The target is a polymerase nucleotidyl transferase domain-containing protein from Gammaproteobacteria, and the sequence used may be a single domain of it. Its binding site combines an aspartate-rich patch with a more hydrophobic surface bordered by polar groups.

Target sequence: MADTSPIRDSSGNAILLPSLAEVERMLRRNLWSKRKYTILAAHVVGSVAKGTATPDSDIDIALVIPKVRGKSSLKVTEGYHSRFSFDHQMPHFHGRRIDIQFFYEESRVLDTYSKLPLQGES

Starting design, a helical minibinder of 82 residues: SKDERERLGFQQTKEKLDKVKNDPKKVAAFAKALTALVNKEKAKIRKKYGGSKKGKKKIKSVNFRKAVIMRKVRSAEIRLAQ

Modelled complex:
């Protein structure tokens, strides 16, 4: 891990990734922390994970949680996103919008996508 | 499972945008195709469920998924214009 090059967008800019602790703070600041979800795993997905990010790309974060009875994982994600009326209200990290999605442990779709560990994962 | 199918379709749509996001004409075509697809899906929901509570929930969910993708489209359009 000592020689891992920084992830870069198509313009050559380094993409700074949040730690899990920073993501948890984003959840708390947006009133999501009032829900008692245990975060079982966290991954960067999407264009950053695929190496196709541009300067305007979001950082897409996938959070694995225990199944919430009576809700699909998209419904849980919809609930989180419903707290933002405008894009600037979404969390940002060093100028990039953070797009958080929730997945359940039994989800196999997440296994098929390119993933990077969230910062500090060993 | 149903959850896996919902996730796969949504992610595949995001990936299609990712492939075309550097071409202004292709981004515009993607946005138009997405809007048409969403309107068709909403029409099917309205035909099957009418104005029922279940139908309204399904419409809300389709609108949410479209909105997430259209944020990415808008960001790409702004970048490509400047």
């Amino acid at each position: 891990m000592a020689d891992t090059s920084p992830i870069r967008d198509s313009s050559g800019n380094a993409i700074l990734l949040p730690s899990l602790a920073e993501v948890e703070r984003m959840l708390r600041r947006n009133l999501w922390s009032k829900r008692k979800y245990t975060i079982l795993a966290a991954h960067v997905v999407g264009s950053v994970a695929k190496g196709t990010a541009t300067p305007d790309s979001d950082i897409d974060i996938a959070l694995v949680i225990p199944k919430v009875r009576g809700k699909s994982s998209l419904k849980v994600t919809e609930g989180y996103h419903s707290r933002f009326s405008f894009d600037h209200q979404m969390p940002h990290f060093h100028g990039r919008r953070i797009d958080i999605q929730f997945f359940y442990e039994e989800s196999r779709v997440l296994d098929t996508y390119s993933k990077l560990p969230l910062q500090g994962e060993s | 499972s149903k959850d896996e199918r919902e996730r796969l379709g949504f992610q595949q749509t995001k990936e299609k945008l990712d492939k075309v996001k550097n071409d202004p004409k292709k981004v515009a075509a993607f946005a138009k195709a997405l809007t048409a697809l969403v309107n068709k899906e909403k029409a099917k929901i309205r035909k099957k469920y009418g104005g029922s509570k279940k139908g309204k929930k399904k419409i809300k969910s389709v609108n949410f998924r479209k909105a997430v993708i259209m944020r990415k489209v808008r960001s790409a359009e702004i970048r490509l214009a400047q």

The binder's first helix lies against the target's Leu74, Phe103, Val109 and Tyr113, while its third helix reaches the target's Asp56, Asp58, Asp60, Asp87 and Asp99. All structures and outcomes here are computed: a structure predictor's interface score, not an experiment, judges each candidate. Each is made from, and compared with, the best design so far, and mutations always refer to binder residues.

The first candidate, Lys14Leu, replaces a first-helix lysine that only grazes the target's Gln101. The score is essentially unchanged, and the starting design is kept. Leucine makes the same marginal contact, and although the binder's Gln11 now rests against the target's Val109, the position appears to contribute little in this setting.

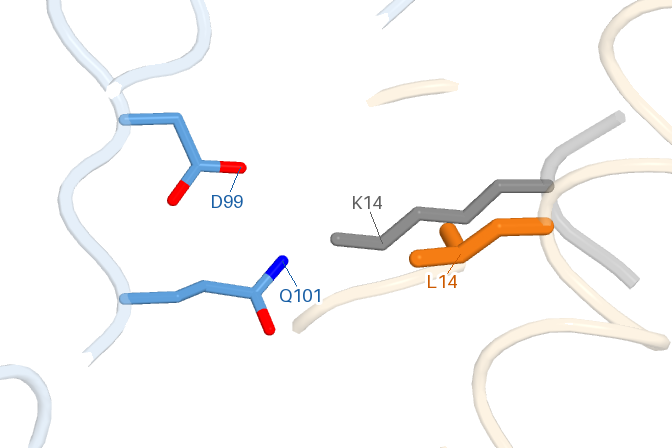
Lys14Leu beside the target's Asp99 and Gln101, with the old side chain gray, the new one orange and target residues blue. These views use one predicted model apiece and draw its polar contacts as dashes; the text follows the consensus of the predictions, so the two can differ.

Asp3Glu and Ser61Ala come together. Asp3, in the first helix, hydrogen-bonds to the side chain and backbone of the target's Ser73, while Ser61, in the third, brushes its Glu78. The pair is far inferior by the score, and no reliable binding arrangement emerges. The longer acid may overshoot Ser73, but the two effects cannot be separated.

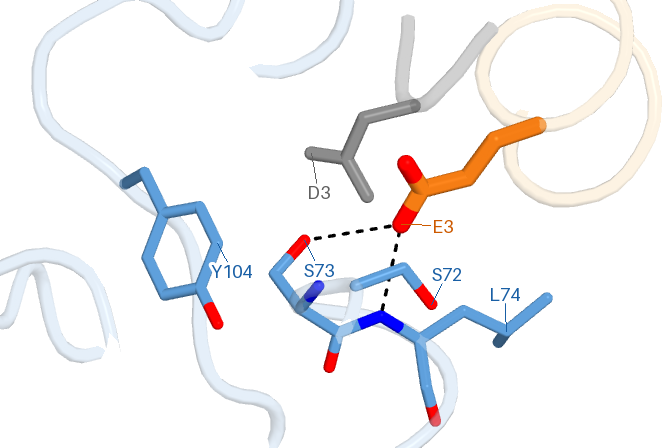
Asp3Glu with the target's Ser72, Ser73, Leu74 and Tyr104.

Arg7Glu reverses a charge in the first helix. The arginine hydrogen-bonds to the target's Ser73, Thr77, Gln101 and Phe102 backbone, and lies against Leu74, Phe103 and Val109. The mutation is predicted to destabilize the complex greatly, leaving the binder's placement uncertain. A carboxylate cannot donate hydrogen bonds and is probably costly to bury among these hydrophobic groups.

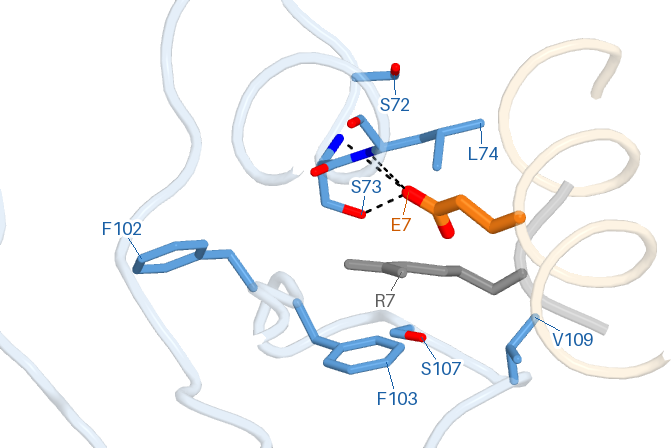
Arg7Glu among the target's Ser73, Leu74, Phe102, Phe103 and Val109.

Asn22Leu alters a loop residue that just reaches the target's Thr54. By the score it is much inferior, and the model cannot dock it with confidence. So faint a contact does not explain the loss, though asparagine may help shape the turn after the first helix.

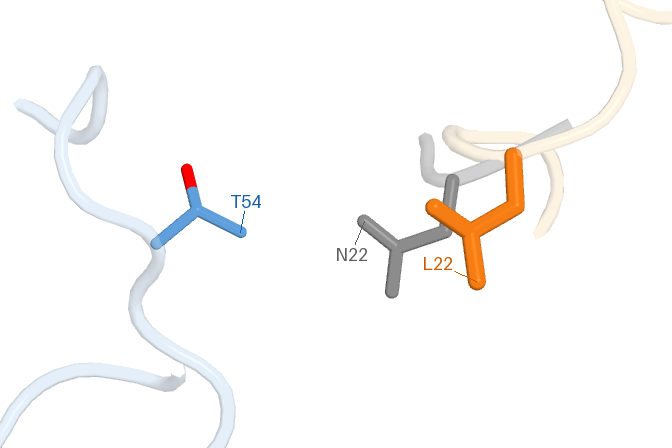
Asn22Leu near the target's Thr54.

Leu8Met is next combined with Arg71Lys. Leu8 skims the target's Val109, and Arg71, in the third helix, lies against its Met90 and forms a salt bridge with Asp87. Strong destabilization is predicted, with no dependable model of the complex. Lysine keeps the charge but lacks arginine's broad guanidinium group, which may matter here, although either mutation could be responsible.

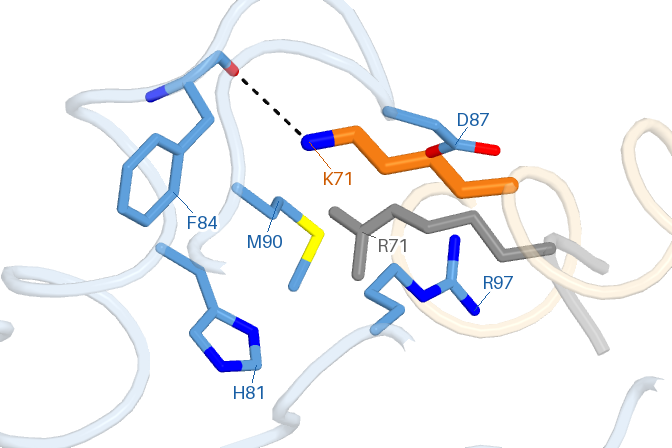
Arg71Lys with the target's His81, Phe84, Asp87, Met90 and Arg97.

Another candidate pairs Gln11Met with Lys66Glu. Gln11, in the first helix, rests on the target's Tyr113, while Lys66, in the third, has no persistent partner. This candidate is far superior by the score and becomes the best design so far. Met11 contacts the target's Phe103 as well as Tyr113, the binder's Leu8 also meets Tyr113, and its Glu15 gains a salt bridge to the target's Lys50. A flexible, nonpolar side chain plausibly suits this aromatic surface. Glu66 finds no partner, but it could act through helix stability or overall charge, so the credit cannot be divided.

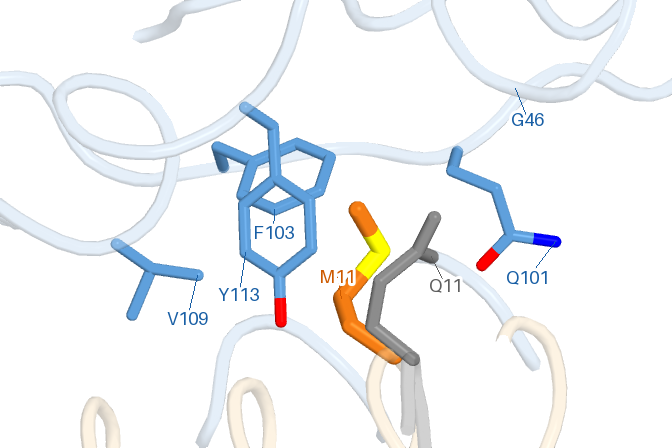
Gln11Met with the target's Gln101, Phe103, Val109 and Tyr113.

With both mutations carried forward, Asp3Arg and Glu4Gln change neighboring acids. Asp3 bonds to the target's Ser73 and sits against Ser72 and Tyr104, while Glu4 lies on Ser107 and Val109 and bonds to the Arg108 backbone. The result is markedly inferior by the score, and its docking is unresolved. Both carboxylates probably serve as hydrogen-bond acceptors, though their separate importance is not shown.

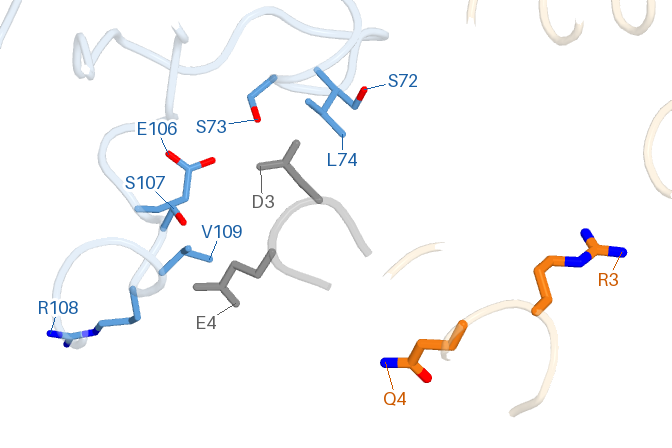
Asp3Arg and Glu4Gln laid onto the earlier design's pose, near the target's Ser72, Ser73, Arg108 and Val109.

Arg79Asn shortens a third-helix residue that lies against the target's Thr54 and forms a salt bridge with Asp56. It is predicted to destabilize the complex substantially. Asparagine retains only Thr54, and hydrogen bonds also vanish between the binder's Ala76 backbone and Asp56 and between its Ser61 and the target's Lys75. A long, positive side chain seems to hold this helix against the acidic loop.

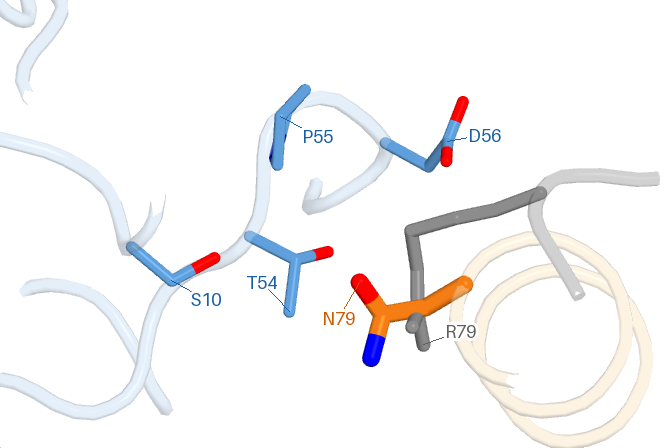
Arg79Asn with the target's Thr54, Pro55 and Asp56.

Arg74Tyr, also in the third helix, replaces an arginine paired with the target's Asp87. The score ranks it as far inferior. Tyrosine makes no lasting contact, and the first helix suffers too: Arg7 loses its bonds to the target's Ser73 and Phe102, and Leu8 leaves Tyr113. Removing the salt bridge may disturb the seating of the whole binder.

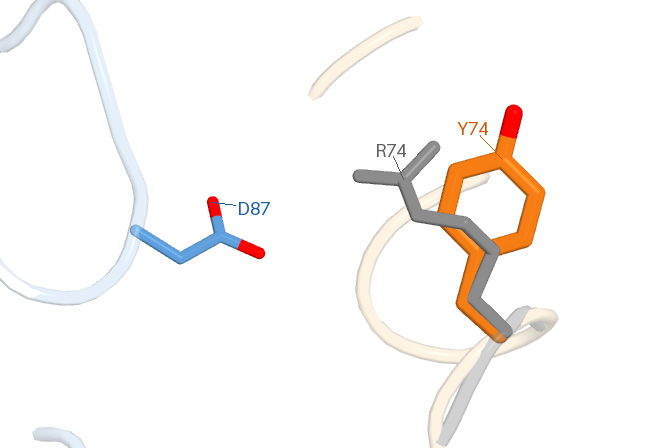
Arg74Tyr beside the target's Asp87.

Glu15Tyr changes the first-helix acid that pairs with the target's Lys50 and touches Tyr113. A large destabilization is predicted, and the binder has no well-defined position. Tyrosine cannot form the salt bridge, and its ring may crowd the neighboring target residues.

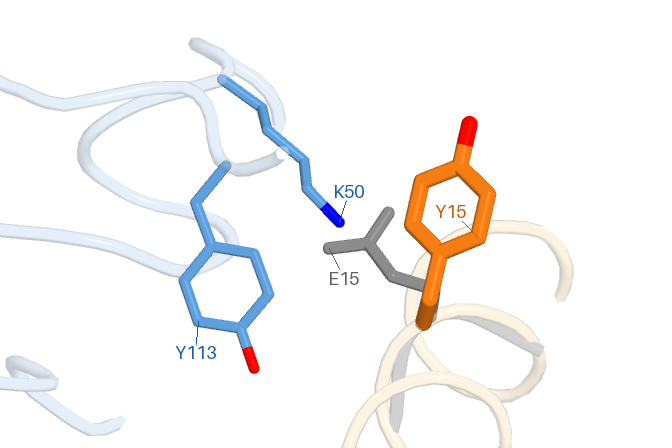
Glu15Tyr with the target's Lys50 and Tyr113.

Lys21Leu is tested with Arg79His. Lys21, in the first helix, bonds to the target's Thr52 backbone and touches Thr54, while Arg79 engages Thr54 and Asp56. The combination is much inferior by the score and yields no trustworthy arrangement. Leucine's side chain cannot hydrogen-bond, and histidine is short and mostly neutral. This agrees with Arg79Asn, without isolating either mutation.

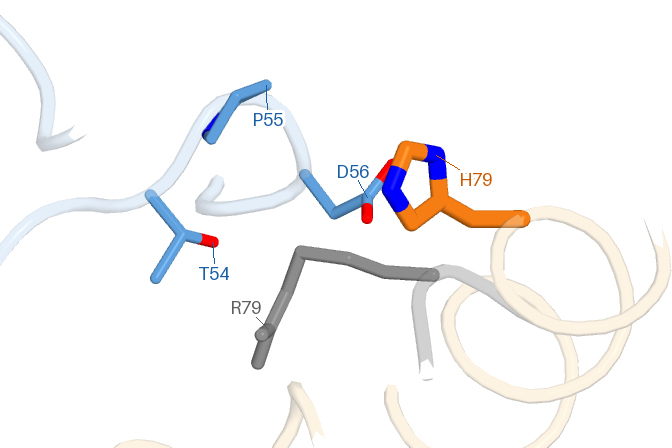
Arg79His with the target's Thr54, Pro55 and Asp56.

Lys72Arg keeps the charge of a third-helix lysine that forms salt bridges with the target's Asp58, Asp60 and Asp99. It is predicted to destabilize the complex severely, and the docking becomes uncertain. Charge alone appears insufficient: a compact ammonium group may fit among these carboxylates where a wide, flat guanidinium does not.

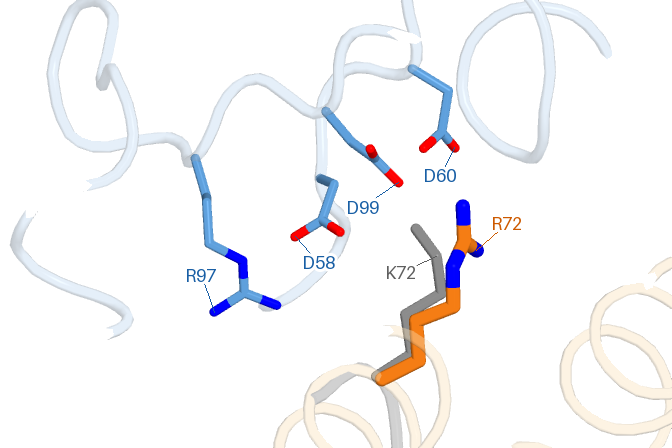
Lys72Arg laid onto the earlier design's pose, with the target's Asp58, Asp60, Arg97 and Asp99.

Glu4Met changes only the acid that bonds to the target's Arg108 backbone and lies on Ser107 and Val109. It proves far inferior by the score, without a credible bound arrangement. Methionine offers similar length but poor hydrogen bonding. Together with the earlier candidate containing Gln4, this suggests that the carboxylate itself matters.

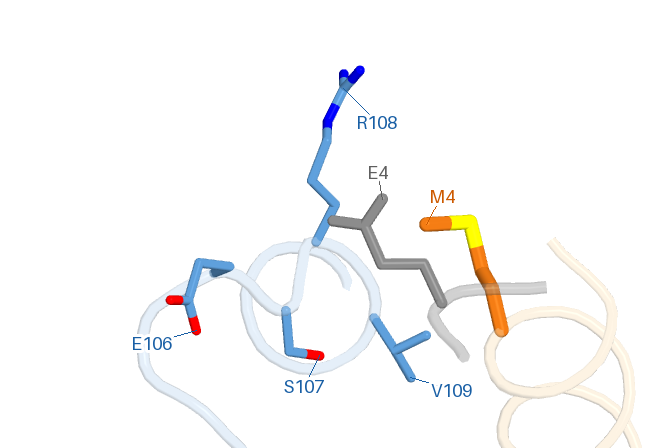
Glu4Met with the target's Glu106, Ser107, Arg108 and Val109.

Phe10Val and Ala76Met affect the first and third helices, respectively. Phe10 rests on the target's Leu74, and the Ala76 backbone bonds to its Asp56. Predicted stability stays about level, so neither mutation is kept. Neither new residue holds a regular contact, and the binder shifts: Asp3 leaves the target's Ser73 and Tyr104 for Leu74, while Glu4 takes over bonding to Ser73. The rearrangement may compensate for what is lost.

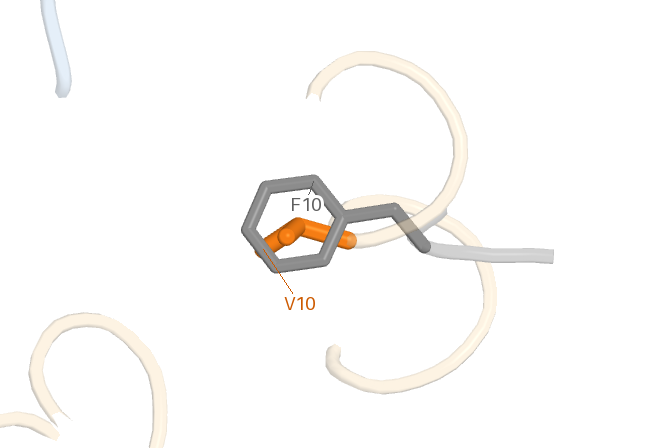
Phe10Val, with the old binder laid onto the new pose and no target residue close enough to draw.

Val27Leu lies in the second helix, where valine has no consistent contact with the target. It is predicted to stabilize the complex and is carried forward. Leucine also stays clear of the target, and the binder even loses packing of Leu8 on Tyr113 and of Lys21 on Thr54. The contacts do not account for the gain, which might reflect leucine's greater helix propensity or better internal packing.

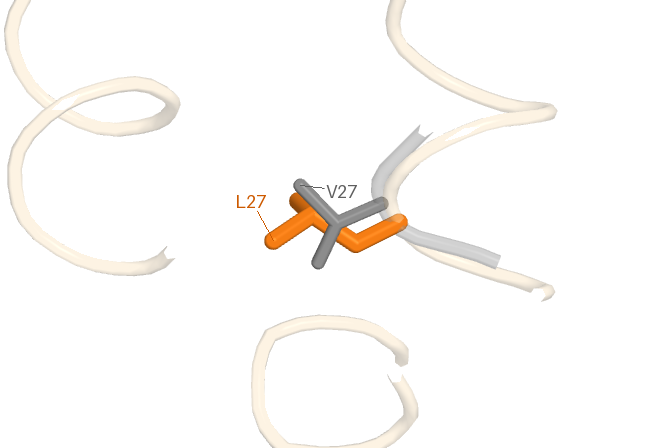
Val27Leu, with no target residue close enough to draw.

Arg7Gln revisits the arginine that bonds to the target's Ser73, Thr77, Gln101 and Phe102 backbone amid Leu74, Phe103 and Val109. The candidate is superior by the score and becomes the best design so far. Glutamine keeps all these partners except Thr77. The binder's Phe10 now touches the target's Gln101, and its Lys14 bonds to Gln101 and forms a salt bridge with Asp99. A neutral amide can donate hydrogen bonds, unlike glutamate's carboxylate, and probably avoids the cost of burying either charge.

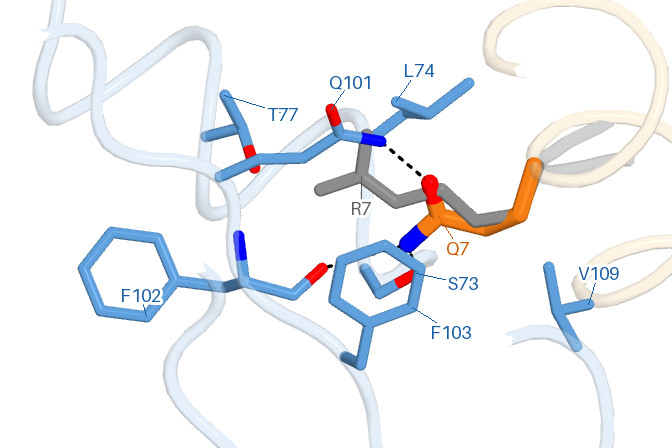
Arg7Gln among the target's Ser73, Leu74, Thr77, Gln101, Phe102, Phe103 and Val109.

Leu8Met returns, this time with Ala76Glu. In the current design Leu8 again rests on the target's Tyr113, and the Ala76 backbone bonds to its Asp56. The pair is predicted to destabilize the complex considerably. Met8 only skims Val109 and Tyr113, and Glu76 only brushes Thr54. The binder's Ser75 loses the target's Asp56 and Arg97, and its Ser61 loses Lys75. Repulsion between Glu76 and Asp56 is plausible, but Met8 appears in another unfavorable pair and may also contribute.

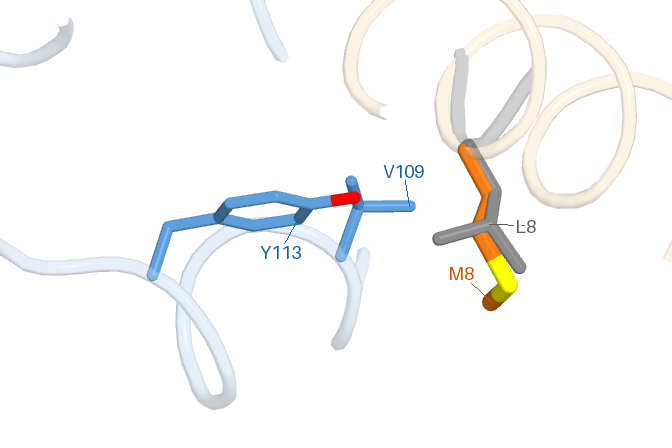
Leu8Met with the target's Val109 and Tyr113.

Gln7Phe and Lys72Tyr introduce rings at two well-connected positions. Gln7 bonds to the target's Ser73, Gln101 and Phe102 backbone, and Lys72 pairs with its Asp58, Asp60 and Asp99. By the score, the candidate is far inferior. Phe7 only packs against Gln101 and Phe103, while Tyr72 lies on Met90 and Arg97 and hydrogen-bonds to Asp99. The binder shifts, its Lys14 reaching Asp58 and Asp60 and its Asp3 leaving Ser73 and Tyr104. The new contacts apparently fail to replace the original polar ones, though neither mutation can be singled out.

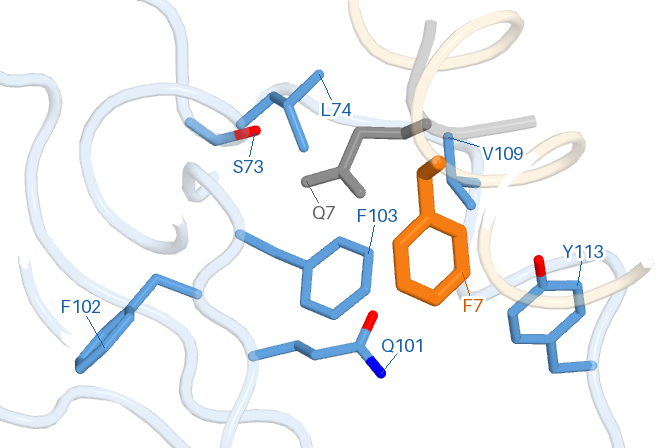
Gln7Phe with the target's Ser73, Leu74, Gln101, Phe102, Phe103, Val109 and Tyr113.

The best design overall carries Arg7Gln, Gln11Met, Val27Leu and Lys66Glu. It is far superior to the start by the score, and its interface is predicted with confidence.

Final sequence: SKDEREQLGFMQTKEKLDKVKNDPKKLAAFAKALTALVNKEKAKIRKKYGGSKKGKKKIKSVNFREAVIMRKVRSAEIRLAQ

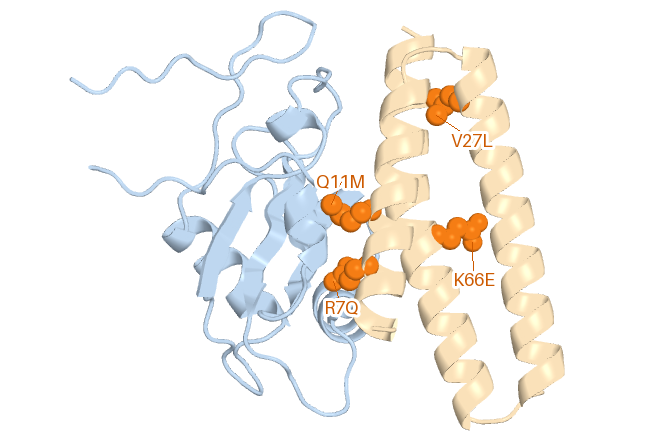
The final complex, with the target pale blue, the binder pale orange and side chains that differ from the start as orange spheres.

The predictions favor a binder that grips this target with its first and third helices. On the first, they favor a neutral hydrogen-bonding amide at position 7, nonpolar Leu8 and Met11 at the target's aromatic surface, and acids at positions 3, 4 and 15 facing the target's Ser73, Arg108 backbone and Lys50. On the third, they favor positive side chains of the right shape: lysine at 72 for the target's aspartate cluster, arginine at 79 for Asp56, and arginines at 71 and 74 near Asp87, although the Arg74 salt bridge is not among the final model's contacts. Support for positions 3, 8, 11 and 71 comes only from paired mutations. Away from the main contacts, the predictions prefer leucine at 27 and asparagine at 22. They argue against an acid at 7 and possibly at 76, against trading salt bridges for aromatic rings, and against assuming that lysine and arginine are interchangeable.